# Substitutions in a nanobody against ribosome-binding factor A

The target was ribosome-binding factor A from Candidatus Coatesbacteria.

Target sequence: MTEEDALRIRKIESLIQDEVSMILETKISDEKIGMVTITRVKMTKDLKFANVYFTALGSEEERESSLKALTRASSRIQRFLGDNIRLKYTPVLRFFRDKGAESGFRVINILNDLRRKGRL

Starting nanobody, numbered sequentially along the chain: EVQLQESGGGLVQAGGSLRLSCAASGSLSGYFLTGWYRQAPGKQREVVAVILRSGSTDYVDSVKGRFTISRDNAKNTVYLQMNSLKPEDTAVYYCNVIRRRRGLEVEWGKGTLVTVSS

Backbone model:
């Protein structure tokens, strides 16, 4: 993989992170998703899949409920993503809990961030 | 859509206690987050305490150990017990509820004033 290819992939990952976050905030109705924050996106090298990592508010049980709900919604999120981005093919989305980041997120901090961004 | 009404605010001396209530017009079962917020004069509204559907809670550090959020699902009411009040707790207190319908939907109460005199 060339340096130029790696830079392009990182730009795509950042774009997908931003767009999926907006879609979750404005378009998705499944209540079981709850409040989630997309923390990073990792594309496969063939660009067919995007591994989307997130943290969720709540207990272990609520975090697993968010994962299941995001997985159920993945095709619908992908459809909205395809409407908004300029990729030849819209990648299939796979959702994962970001367990390394979960210990660093407090509900209060997430809510303060959303309020600051005008999203609350 | 539920409507929220706060009550229990008032004037209290420093060191005193108040219990705020946030009464909902209907069931809160579809909402995954309930919170108390406050806005002091000339300042932005800030989150104070939250309670999730599971019953898990979180607090801003400045009120931890003094304030307790709780919920009575049968009465569709959320409470904020405020102990050891300080003048810096003076604010209008608001409750809200958050659910997901076509993204995040937030409903706010109208607010109740808490004044803590020194």
């Amino acid at each position: 993989m060339t340096e130029e290819d790696a830079l392009r992939i990182r730009k795509i990952e950042s774009l997908i992170q931003d767009e999926v976050s907006m879609i979750l905030e404005t378009k998705i109705s499944d209540e079981k998703i709850g409040m989630v924050t997309i923390t990073r996106v990792k594309m496969t090298k063939d660009l067919k899949f995007a591994n989307v990592y997130f943290t969720a508010l709540g207990s272990e049980e609520e975090r697993e409920s968010s994962l299941k709900a995001l997985t159920r919604a993945s095709s619908r999120i992908q459809r909205f993503l395809g409407d908004n981005i300029r990729l030849k093919y819209t990648p299939v989305l796979r959702f994962f809990r970001d367990k390394g980041a979960e210990s660093g997120f407090r509900v209060i901090n997430i809510l303060n961030d959303l309020r600051r961004k005008g999203r609350l | 859509e539920v409507q929220l009404q706060e009550s229990g605010g008032g004037l209290v001396q420093a060191g005193g206690s108040l219990r705020l209530s946030c009464a909902a017009s209907g069931s809160l079962s579809g909402y995954f987050l309930t919170g108390w917020y406050r806005q002091a004069p000339g300042k932005q509204r800030e989150v104070v305490a939250v309670i999730l559907r599971s019953g898990s809670t979180d607090y801003v550090d400045s009120v931890k150990g003094r304030f307790t959020i709780s919920r009575d699902n049968a009465k569709n009411t959320v409470y904020l017990q405020m102990n050891s009040l300080k003048p810096e707790d003076t604010a209008v207190y608001y409750c809200n509820v958050i659910r997901r319908r076509r993204g995040l939907e937030v409903e706010w109460g109208k607010g109740t004033l808490v004044t803590v005199s020194s």

All structures and binding outcomes were predicted by computation, and none was measured.

## 1. Tyr59His/Arg100Ser

The Tyr59His/Arg100Ser mutant was predicted to bind more loosely than the starting nanobody, which remained the current lead. In CDR3, Arg100 had hydrogen-bonded to the backbone of target Leu24 and Gly34 and lain against Ser29 through Glu31 and Ile33. Serine, apparently too short, only grazed this loop. In CDR2, His59 kept the backbone hydrogen bond to target Arg106.

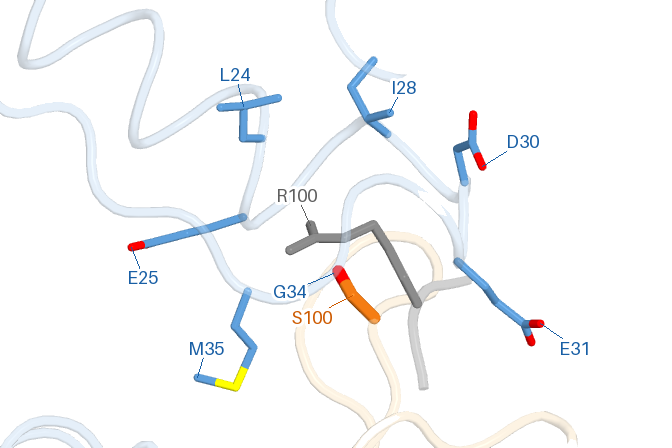
Arg100Ser near target Leu24, Glu31 and Gly34, with the old side chain gray, the new one orange and target residues blue. In every panel, a dashed line is a polar contact in that particular model; some don't hold up in repeat predictions, and the text doesn't count them.

## 2. Leu33Met/Gly103Met

Leu33Met/Gly103Met underperformed the current lead in the predictions. Methionine at CDR1 position 33 touched target Leu111, as leucine had. In CDR3, however, Met103 lost the main-chain hydrogen bond that glycine had made with target Ile28. Glycine allows backbone angles that other residues resist, which may have mattered here.

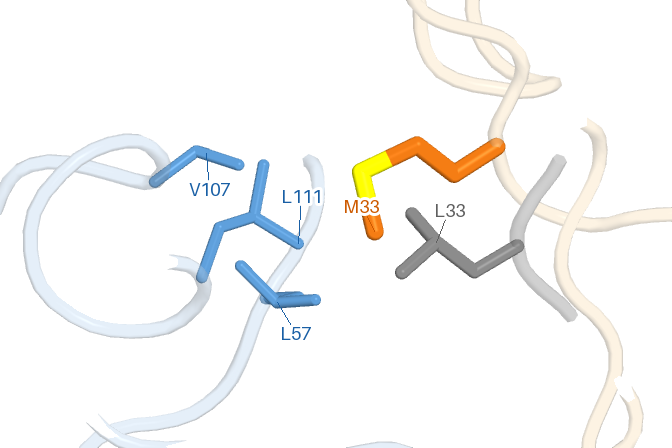
Leu33Met with target Leu57, Val107 and Leu111.

## 3. Ser56Arg/Arg100Ser/Arg102Lys

With Ser56Arg/Arg100Ser/Arg102Lys in the sequence, predicted affinity was far lower, and the nanobody could not be placed reliably on the target. Ser56 in CDR2 and Arg102 in CDR3 had made only marginal contacts, so the loss of the Arg100 hydrogen bonds was a plausible, though unisolated, cause.

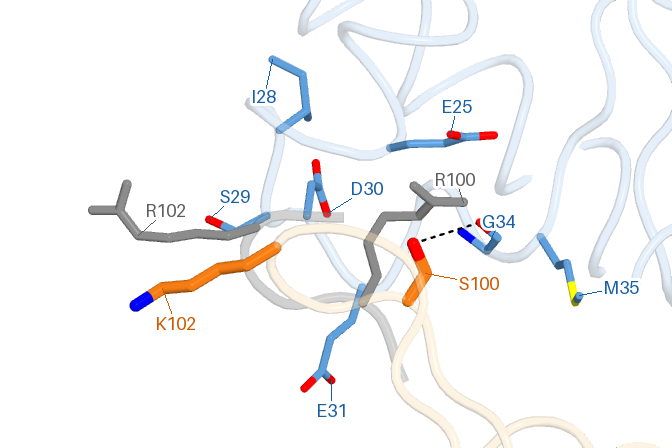
Arg100Ser/Arg102Lys with target Ile28, Ser29, Asp30 and Gly34.

## 4. Phe32Tyr/Tyr59His/Arg100Asn

Against the target, Phe32Tyr/Tyr59His/Arg100Asn was computed to perform worse than the current lead. Tyr32 in CDR1 kept phenylalanine's packing on target Gly34 and Met35 and added a hydrogen bond to the Glu31 backbone, while His59 still bonded to target Arg106. Asn100, though polar, merely brushed the loop that arginine had gripped, suggesting that reach mattered.

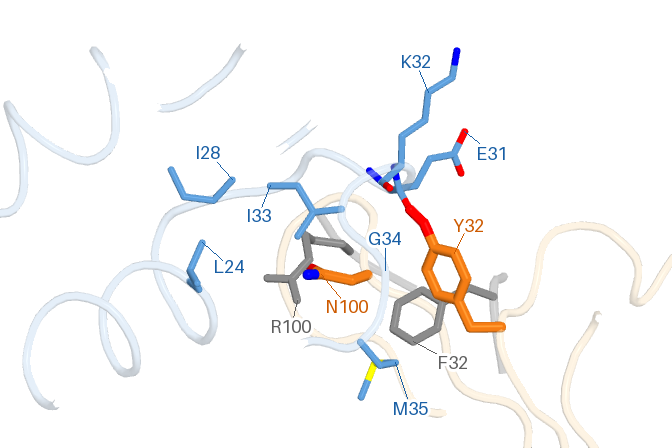
Arg100Asn/Phe32Tyr with target Leu24, Glu31, Gly34 and Met35.

## 5. Asp58Thr/Arg100Phe

Asp58Thr/Arg100Phe was classified as strongly affinity-reducing in the model, and no dependable complex emerged. Asp58 in CDR2 had formed a salt bridge with target Arg106 and hydrogen bonds to the backbone of Val107 and Ile108. Threonine lacked the charge for that bridge, and phenylalanine lacked arginine's hydrogen-bond donors. Either could have contributed.

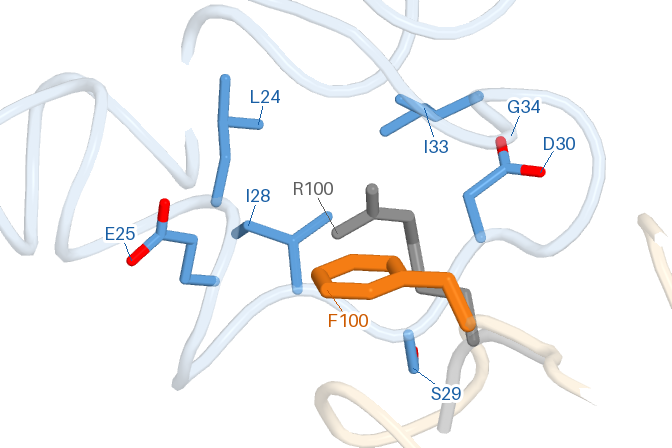
Arg100Phe, laid onto the earlier design's pose, with target Leu24, Ser29, Asp30 and Gly34.

## 6. Tyr59Glu/Gly103Arg

Bearing Tyr59Glu/Gly103Arg, the nanobody was expected to bind less strongly. Glu59 lost the backbone bond to target Arg106 and only skimmed Ile108. Arg103 paired its main chain with target Glu25 instead of Ile28, and Arg100 left target Ser29, hinting that a side chain at 103 disturbed the seating of CDR3.

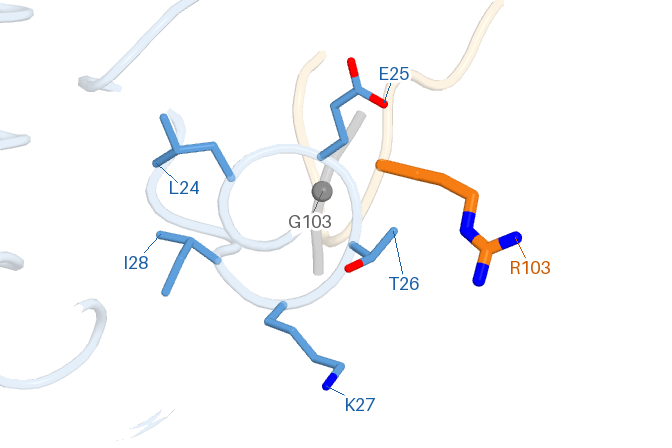
Gly103Arg with target Leu24 through Ile28.

## 7. Tyr59Ser/Gly103Met

The Tyr59Ser/Gly103Met mutant was modelled as a looser binder than the current lead. Ser59 preserved the bond to target Arg106, which needed only the nanobody's main chain. Met103 again gave up the bond to target Ile28, and Arg100 again lost contact with target Ser29, strengthening the inference that glycine suited position 103.

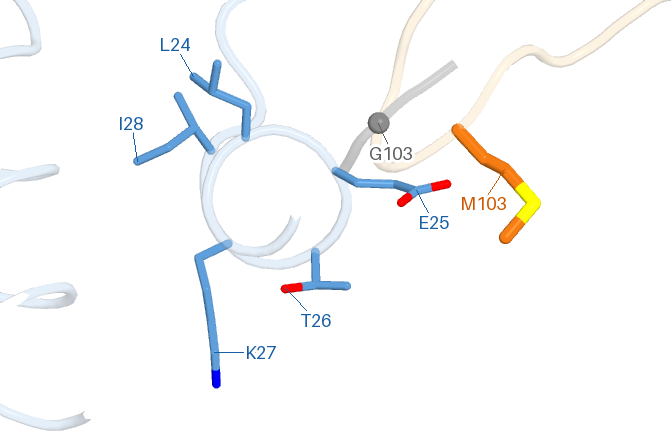
Gly103Met with target Glu25, Thr26, Lys27 and Ile28.

## 8. Arg100Leu/Arg102Gln

Arg100Leu/Arg102Gln fell short of the current lead in predicted binding. Leu100 rested on target Gly34 and Met35, but its hydrocarbon side chain could not replace arginine's hydrogen bonds. Gln102 made no persistent contact, and the neighboring Gly103 lost its bond to target Ile28. Hydrophobic packing seemed insufficient at position 100.

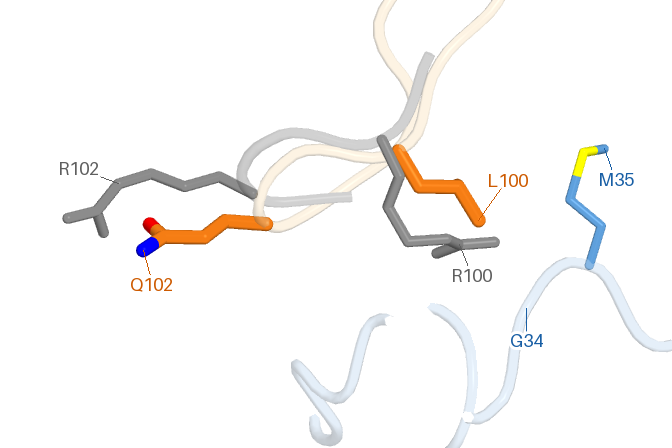
Arg100Leu/Arg102Gln with target Gly34 and Met35, the old binder laid onto the new pose.

## 9. Gly30Asn/Asp58Met

Once Gly30Asn/Asp58Met was introduced, predicted affinity was higher, and this mutant became the current lead. Asn30 in CDR1, like glycine, scarcely reached target Glu31. Met58 exchanged aspartate's salt bridge and hydrogen bonds for packing against target Leu57 and Val107, and Arg100 gained a backbone bond to target Glu31. A flexible nonpolar chain plausibly suited the hydrophobic patch, although neither substitution was tested alone.

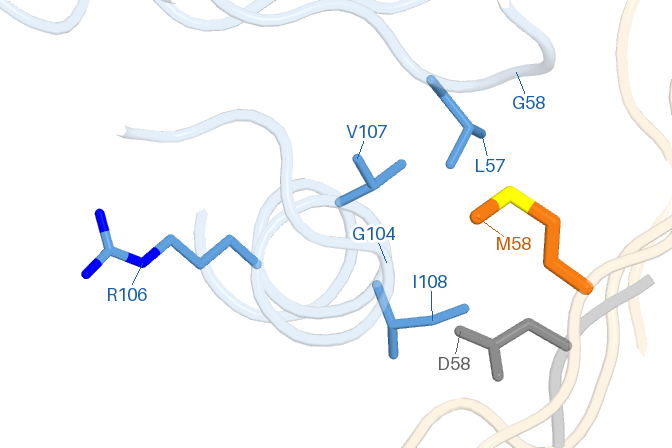
Asp58Met with target Leu57, Gly58, Arg106, Val107 and Ile108.

## 10. Phe32Tyr/Arg101His

Phe32Tyr/Arg101His was predicted to perform worse than the current lead. Tyr32 covered target Gly34 and Met35 as phenylalanine had. His101 in CDR3 grazed target Ser29, where arginine had lacked a lasting contact. Elsewhere, framework Arg45 lost its backbone bond to target Arg115, but the contacts at the substituted positions did not explain the decline.

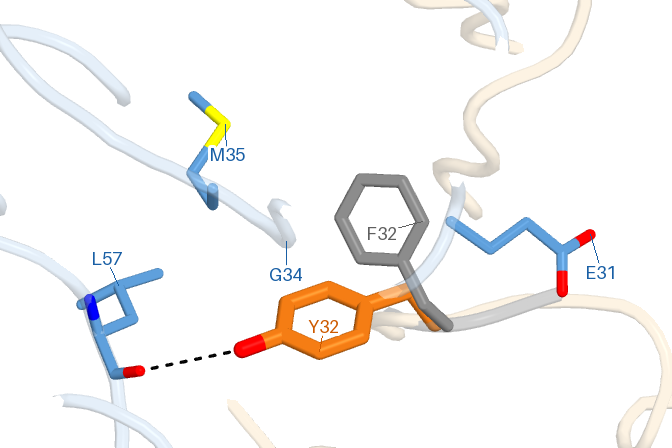
Phe32Tyr with target Glu31, Gly34, Met35 and Leu57.

## 11. Phe32Tyr/Arg53Leu/Arg101His

Phe32Tyr/Arg53Leu/Arg101His was computed to be strongly affinity-enhancing, and all three substitutions were carried into the new lead. It differed from the preceding mutant only by Arg53Leu in CDR2, which isolated that substitution as beneficial in this background.

Arg53 had formed a salt bridge with target Glu31. Leucine instead packed against Glu31 and Lys32, and Tyr32 now also reached target Glu31, while His101 remained peripheral. Exposed salt bridges often contribute little because water competes for both charges. Leucine probably gained more by covering the nonpolar stems of these target side chains, without bringing a positive charge near the lysine.

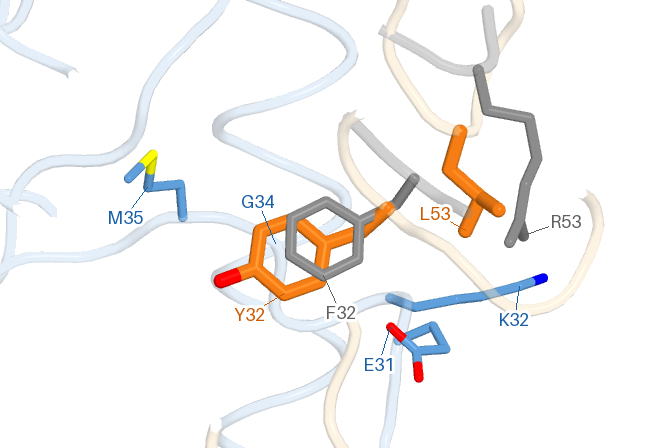
Phe32Tyr/Arg53Leu with target Glu31, Lys32, Gly34 and Met35.

## 12. Leu53Arg/Met58Asp/Arg100Gly

Carrying Leu53Arg/Met58Asp/Arg100Gly, the nanobody was predicted to bind far less strongly, and its pose shifted. Arg53 hardly met target Glu31 and Lys32. Asp58 regained the salt bridge to target Arg106 but lost methionine's packing on Leu57, Gly58 and Val107. Gly100 had no side chain to hold the target loop. With all three sites changed, the loss could not be apportioned.

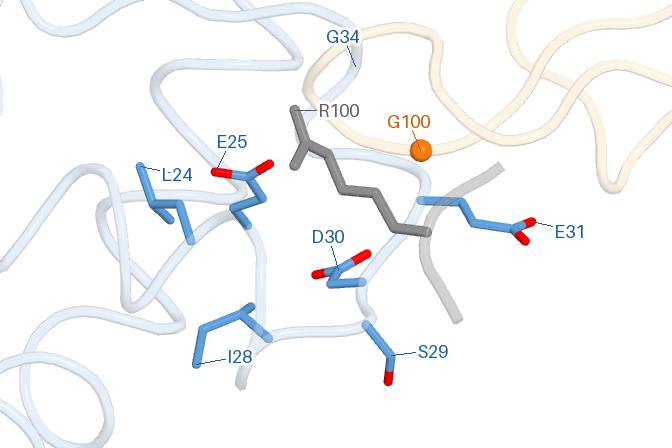
Arg100Gly with target Leu24, Ser29, Asp30, Glu31 and Gly34.

## 13. Tyr32Leu/Arg102Thr/Leu104Tyr

The Tyr32Leu/Arg102Thr/Leu104Tyr mutant was expected to be a much looser binder. Leu32 retained only target Gly34 from the ring's contacts, and Thr102 traded a backbone bond to target Ser29 for packing on Lys27. In CDR3, Tyr104 stayed bonded to target Glu25 but left Lys117 and Arg119 for Met35, Val36 and Leu114. The pose moved, and the framework lost contacts with target Val107 and Leu111, perhaps to accommodate the larger residue at 104.

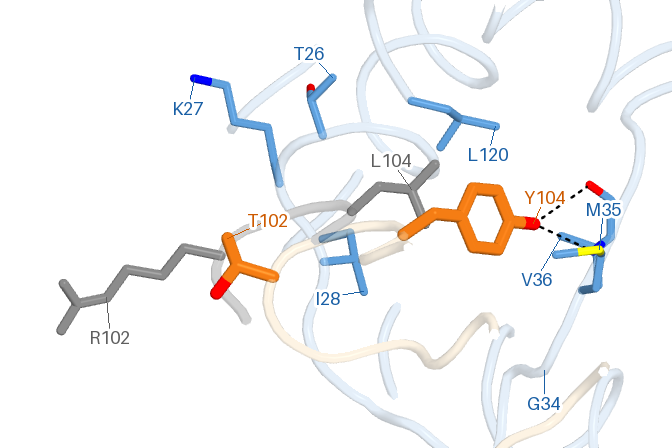
Leu104Tyr/Arg102Thr with target Lys27, Met35, Val36 and Leu120.

## 14. Asn30Arg/Leu53Arg

Asn30Arg/Leu53Arg greatly underperformed the current lead in the model. Position 30 remained at the fringe of the interface. Arg53 restored the salt bridge to target Glu31 at the expense of leucine's packing, and both Tyr32 and Arg100 lost contacts with that glutamate. This agreed with the earlier preference for leucine, though Arg30 may also have contributed.

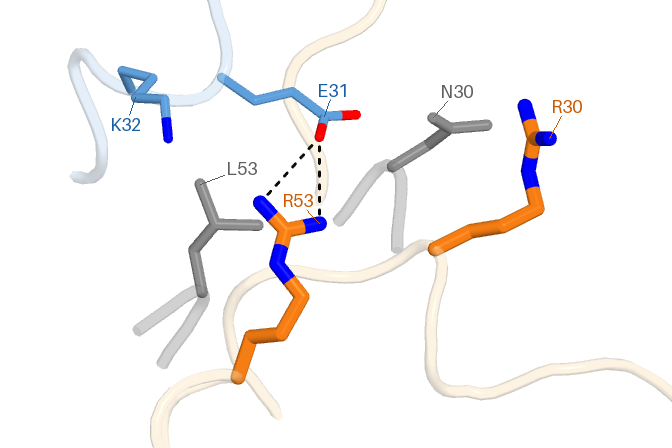
Leu53Arg/Asn30Arg with target Glu31 and Lys32.

## 15. Val50Ile/Arg100Ser

With Val50Ile/Arg100Ser present, computed affinity dropped sharply, and the binding geometry became uncertain. Val50 in CDR2 had nestled against target Val107 and Ile110, where an extra carbon might have caused crowding. Removal of the Arg100 hydrogen bonds, a feature of several earlier losses, was the likelier cause.

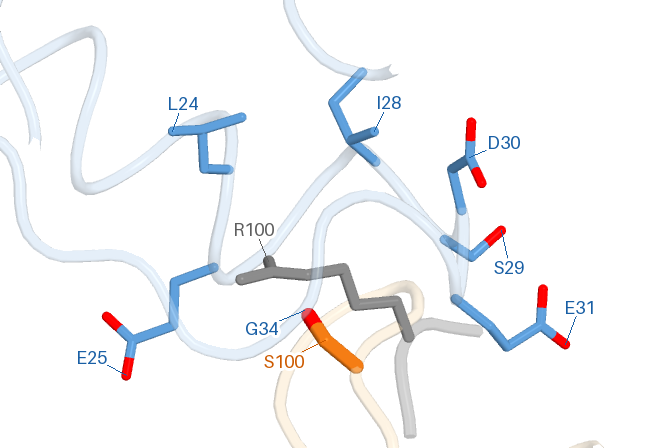
Arg100Ser with target Leu24, Ser29, Asp30, Glu31 and Gly34.

## 16. Tyr32Lys/Ser54Lys

Tyr32Lys/Ser54Lys performed far worse than the current lead in the predictions, yielding no trustworthy pose. Tyr32 had covered target Glu31, Gly34 and Met35, and Ser54 in CDR2 had hydrogen-bonded to target Glu62. Although each lysine was introduced near a glutamate, opposite charge apparently could not make up for losing the ring, the short hydroxyl side chain, or both.

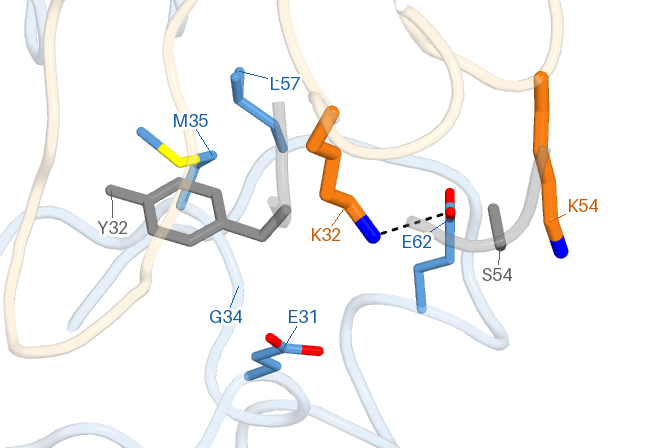
Tyr32Lys/Ser54Lys with target Glu31, Gly34, Met35 and Glu62.

## 17. Leu53Val/Arg100Lys/Leu104Ile

Leu53Val/Arg100Lys/Leu104Ile was modelled as strongly affinity-reducing, with no well-defined complex. Valine shortened the side chain that had lain on target Glu31 and Lys32, and isoleucine moved the branch point of the one beside target Glu25. Lys100 kept the charge but lacked the broad guanidinium group that had probably let arginine bridge target Leu24 and Gly34. The three effects were not separable.

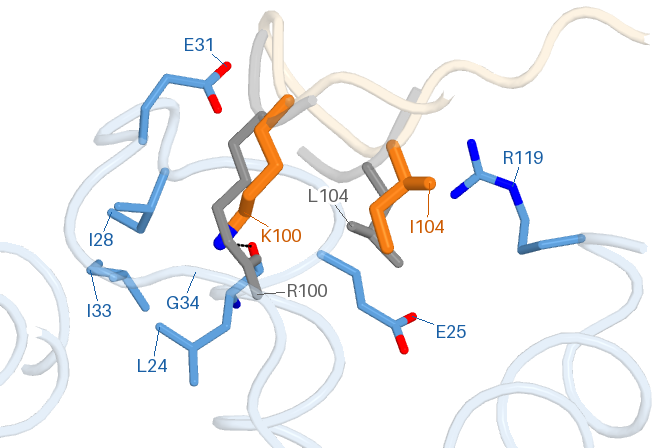
Arg100Lys/Leu104Ile with target Leu24, Glu25, Gly34 and Arg119.

## 18. Leu28Ile/Leu104Ile

Bearing Leu28Ile/Leu104Ile, the nanobody was predicted to bind more strongly and became the current lead. Position 28 in CDR1 made no sustained contact before or after. Ile104 reproduced leucine's backbone bonds to target Glu25 and Arg119 and its packing on these residues and Lys117. Elsewhere, Tyr32 gained a backbone bond to target Glu31, and Leu33 reached target Met35. Subtle loop adjustment was possible, but the substituted residues' own contacts did not explain the gain.

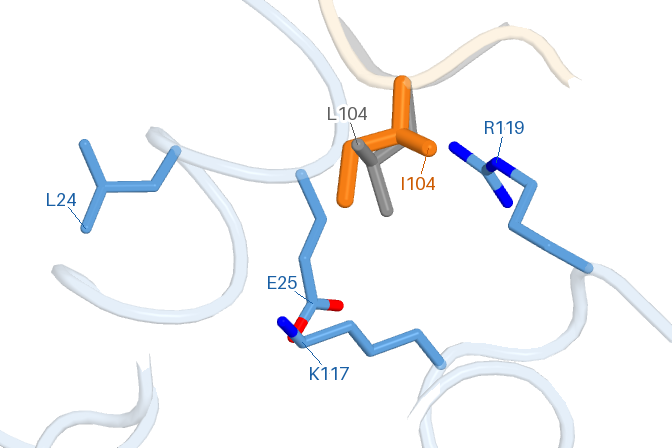
Leu104Ile with target Leu24, Glu25, Lys117 and Arg119.

## 19. Arg100Phe/Gly103Thr

The Arg100Phe/Gly103Thr mutant was predicted to bind far more loosely than the current lead and had no reliable placement. Phenylalanine removed the side-chain bonds to target Leu24 and Gly34, while branched threonine probably restricted the backbone that had paired with target Ile28.

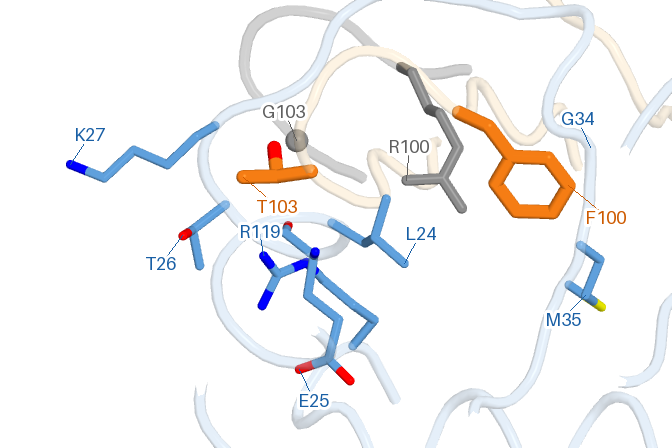
Arg100Phe/Gly103Thr, laid onto the earlier design's pose, with target Leu24, Glu25, Lys27 and Gly34.

## The best design and what the target favored

Mutant 18 was the best overall, with a confidently modelled interface and far better predicted binding than the starting nanobody. It carried Leu28Ile/Gly30Asn/Phe32Tyr/Arg53Leu/Asp58Met/Arg101His/Leu104Ile.

Final sequence: EVQLQESGGGLVQAGGSLRLSCAASGSISNYYLTGWYRQAPGKQREVVAVILLSGSTMYVDSVKGRFTISRDNAKNTVYLQMNSLKPEDTAVYYCNVIRRHRGIEVEWGKGTLVTVSS

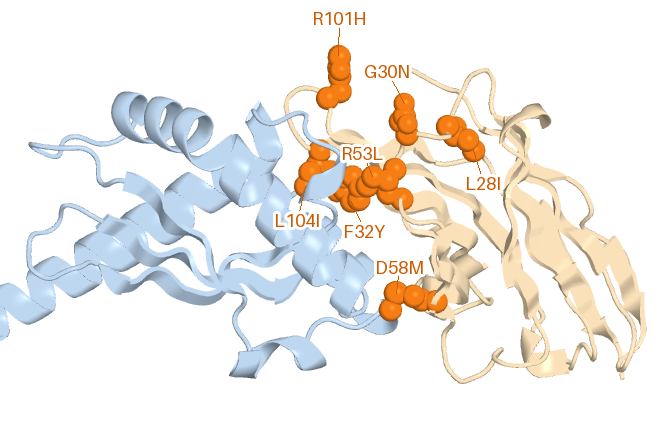
The final complex, with the target pale blue, the nanobody pale orange and side chains that differ from the start as orange spheres.

The predictions favored a CDR3 that hydrogen-bonded to the target backbone between Leu24 and Gly34. This called for the reach and donors of Arg100, the flexibility of Gly103, and an aliphatic leucine or isoleucine at 104. Every mutant replacing Arg100 or Gly103 fared worse, although each carried other substitutions.

Around this anchor, the models favored mostly nonpolar packing: an aromatic ring at 32 over target Gly34 and Met35, leucine at 53 against target Glu31 and Lys32, and methionine at 58 on target Leu57 and Val107. The small hydroxyls of Ser54 and Ser56 bonded to target Glu62. Val50 and framework Tyr37, Arg45, Val47 and Trp108 covered the target helix bearing Val107 and Leu111.

The predictions argued against replacing Arg100, even with lysine, against adding a side chain at 103, and tentatively against tyrosine at 104. They also disfavored trading close packing for charge pairs, most clearly at position 53.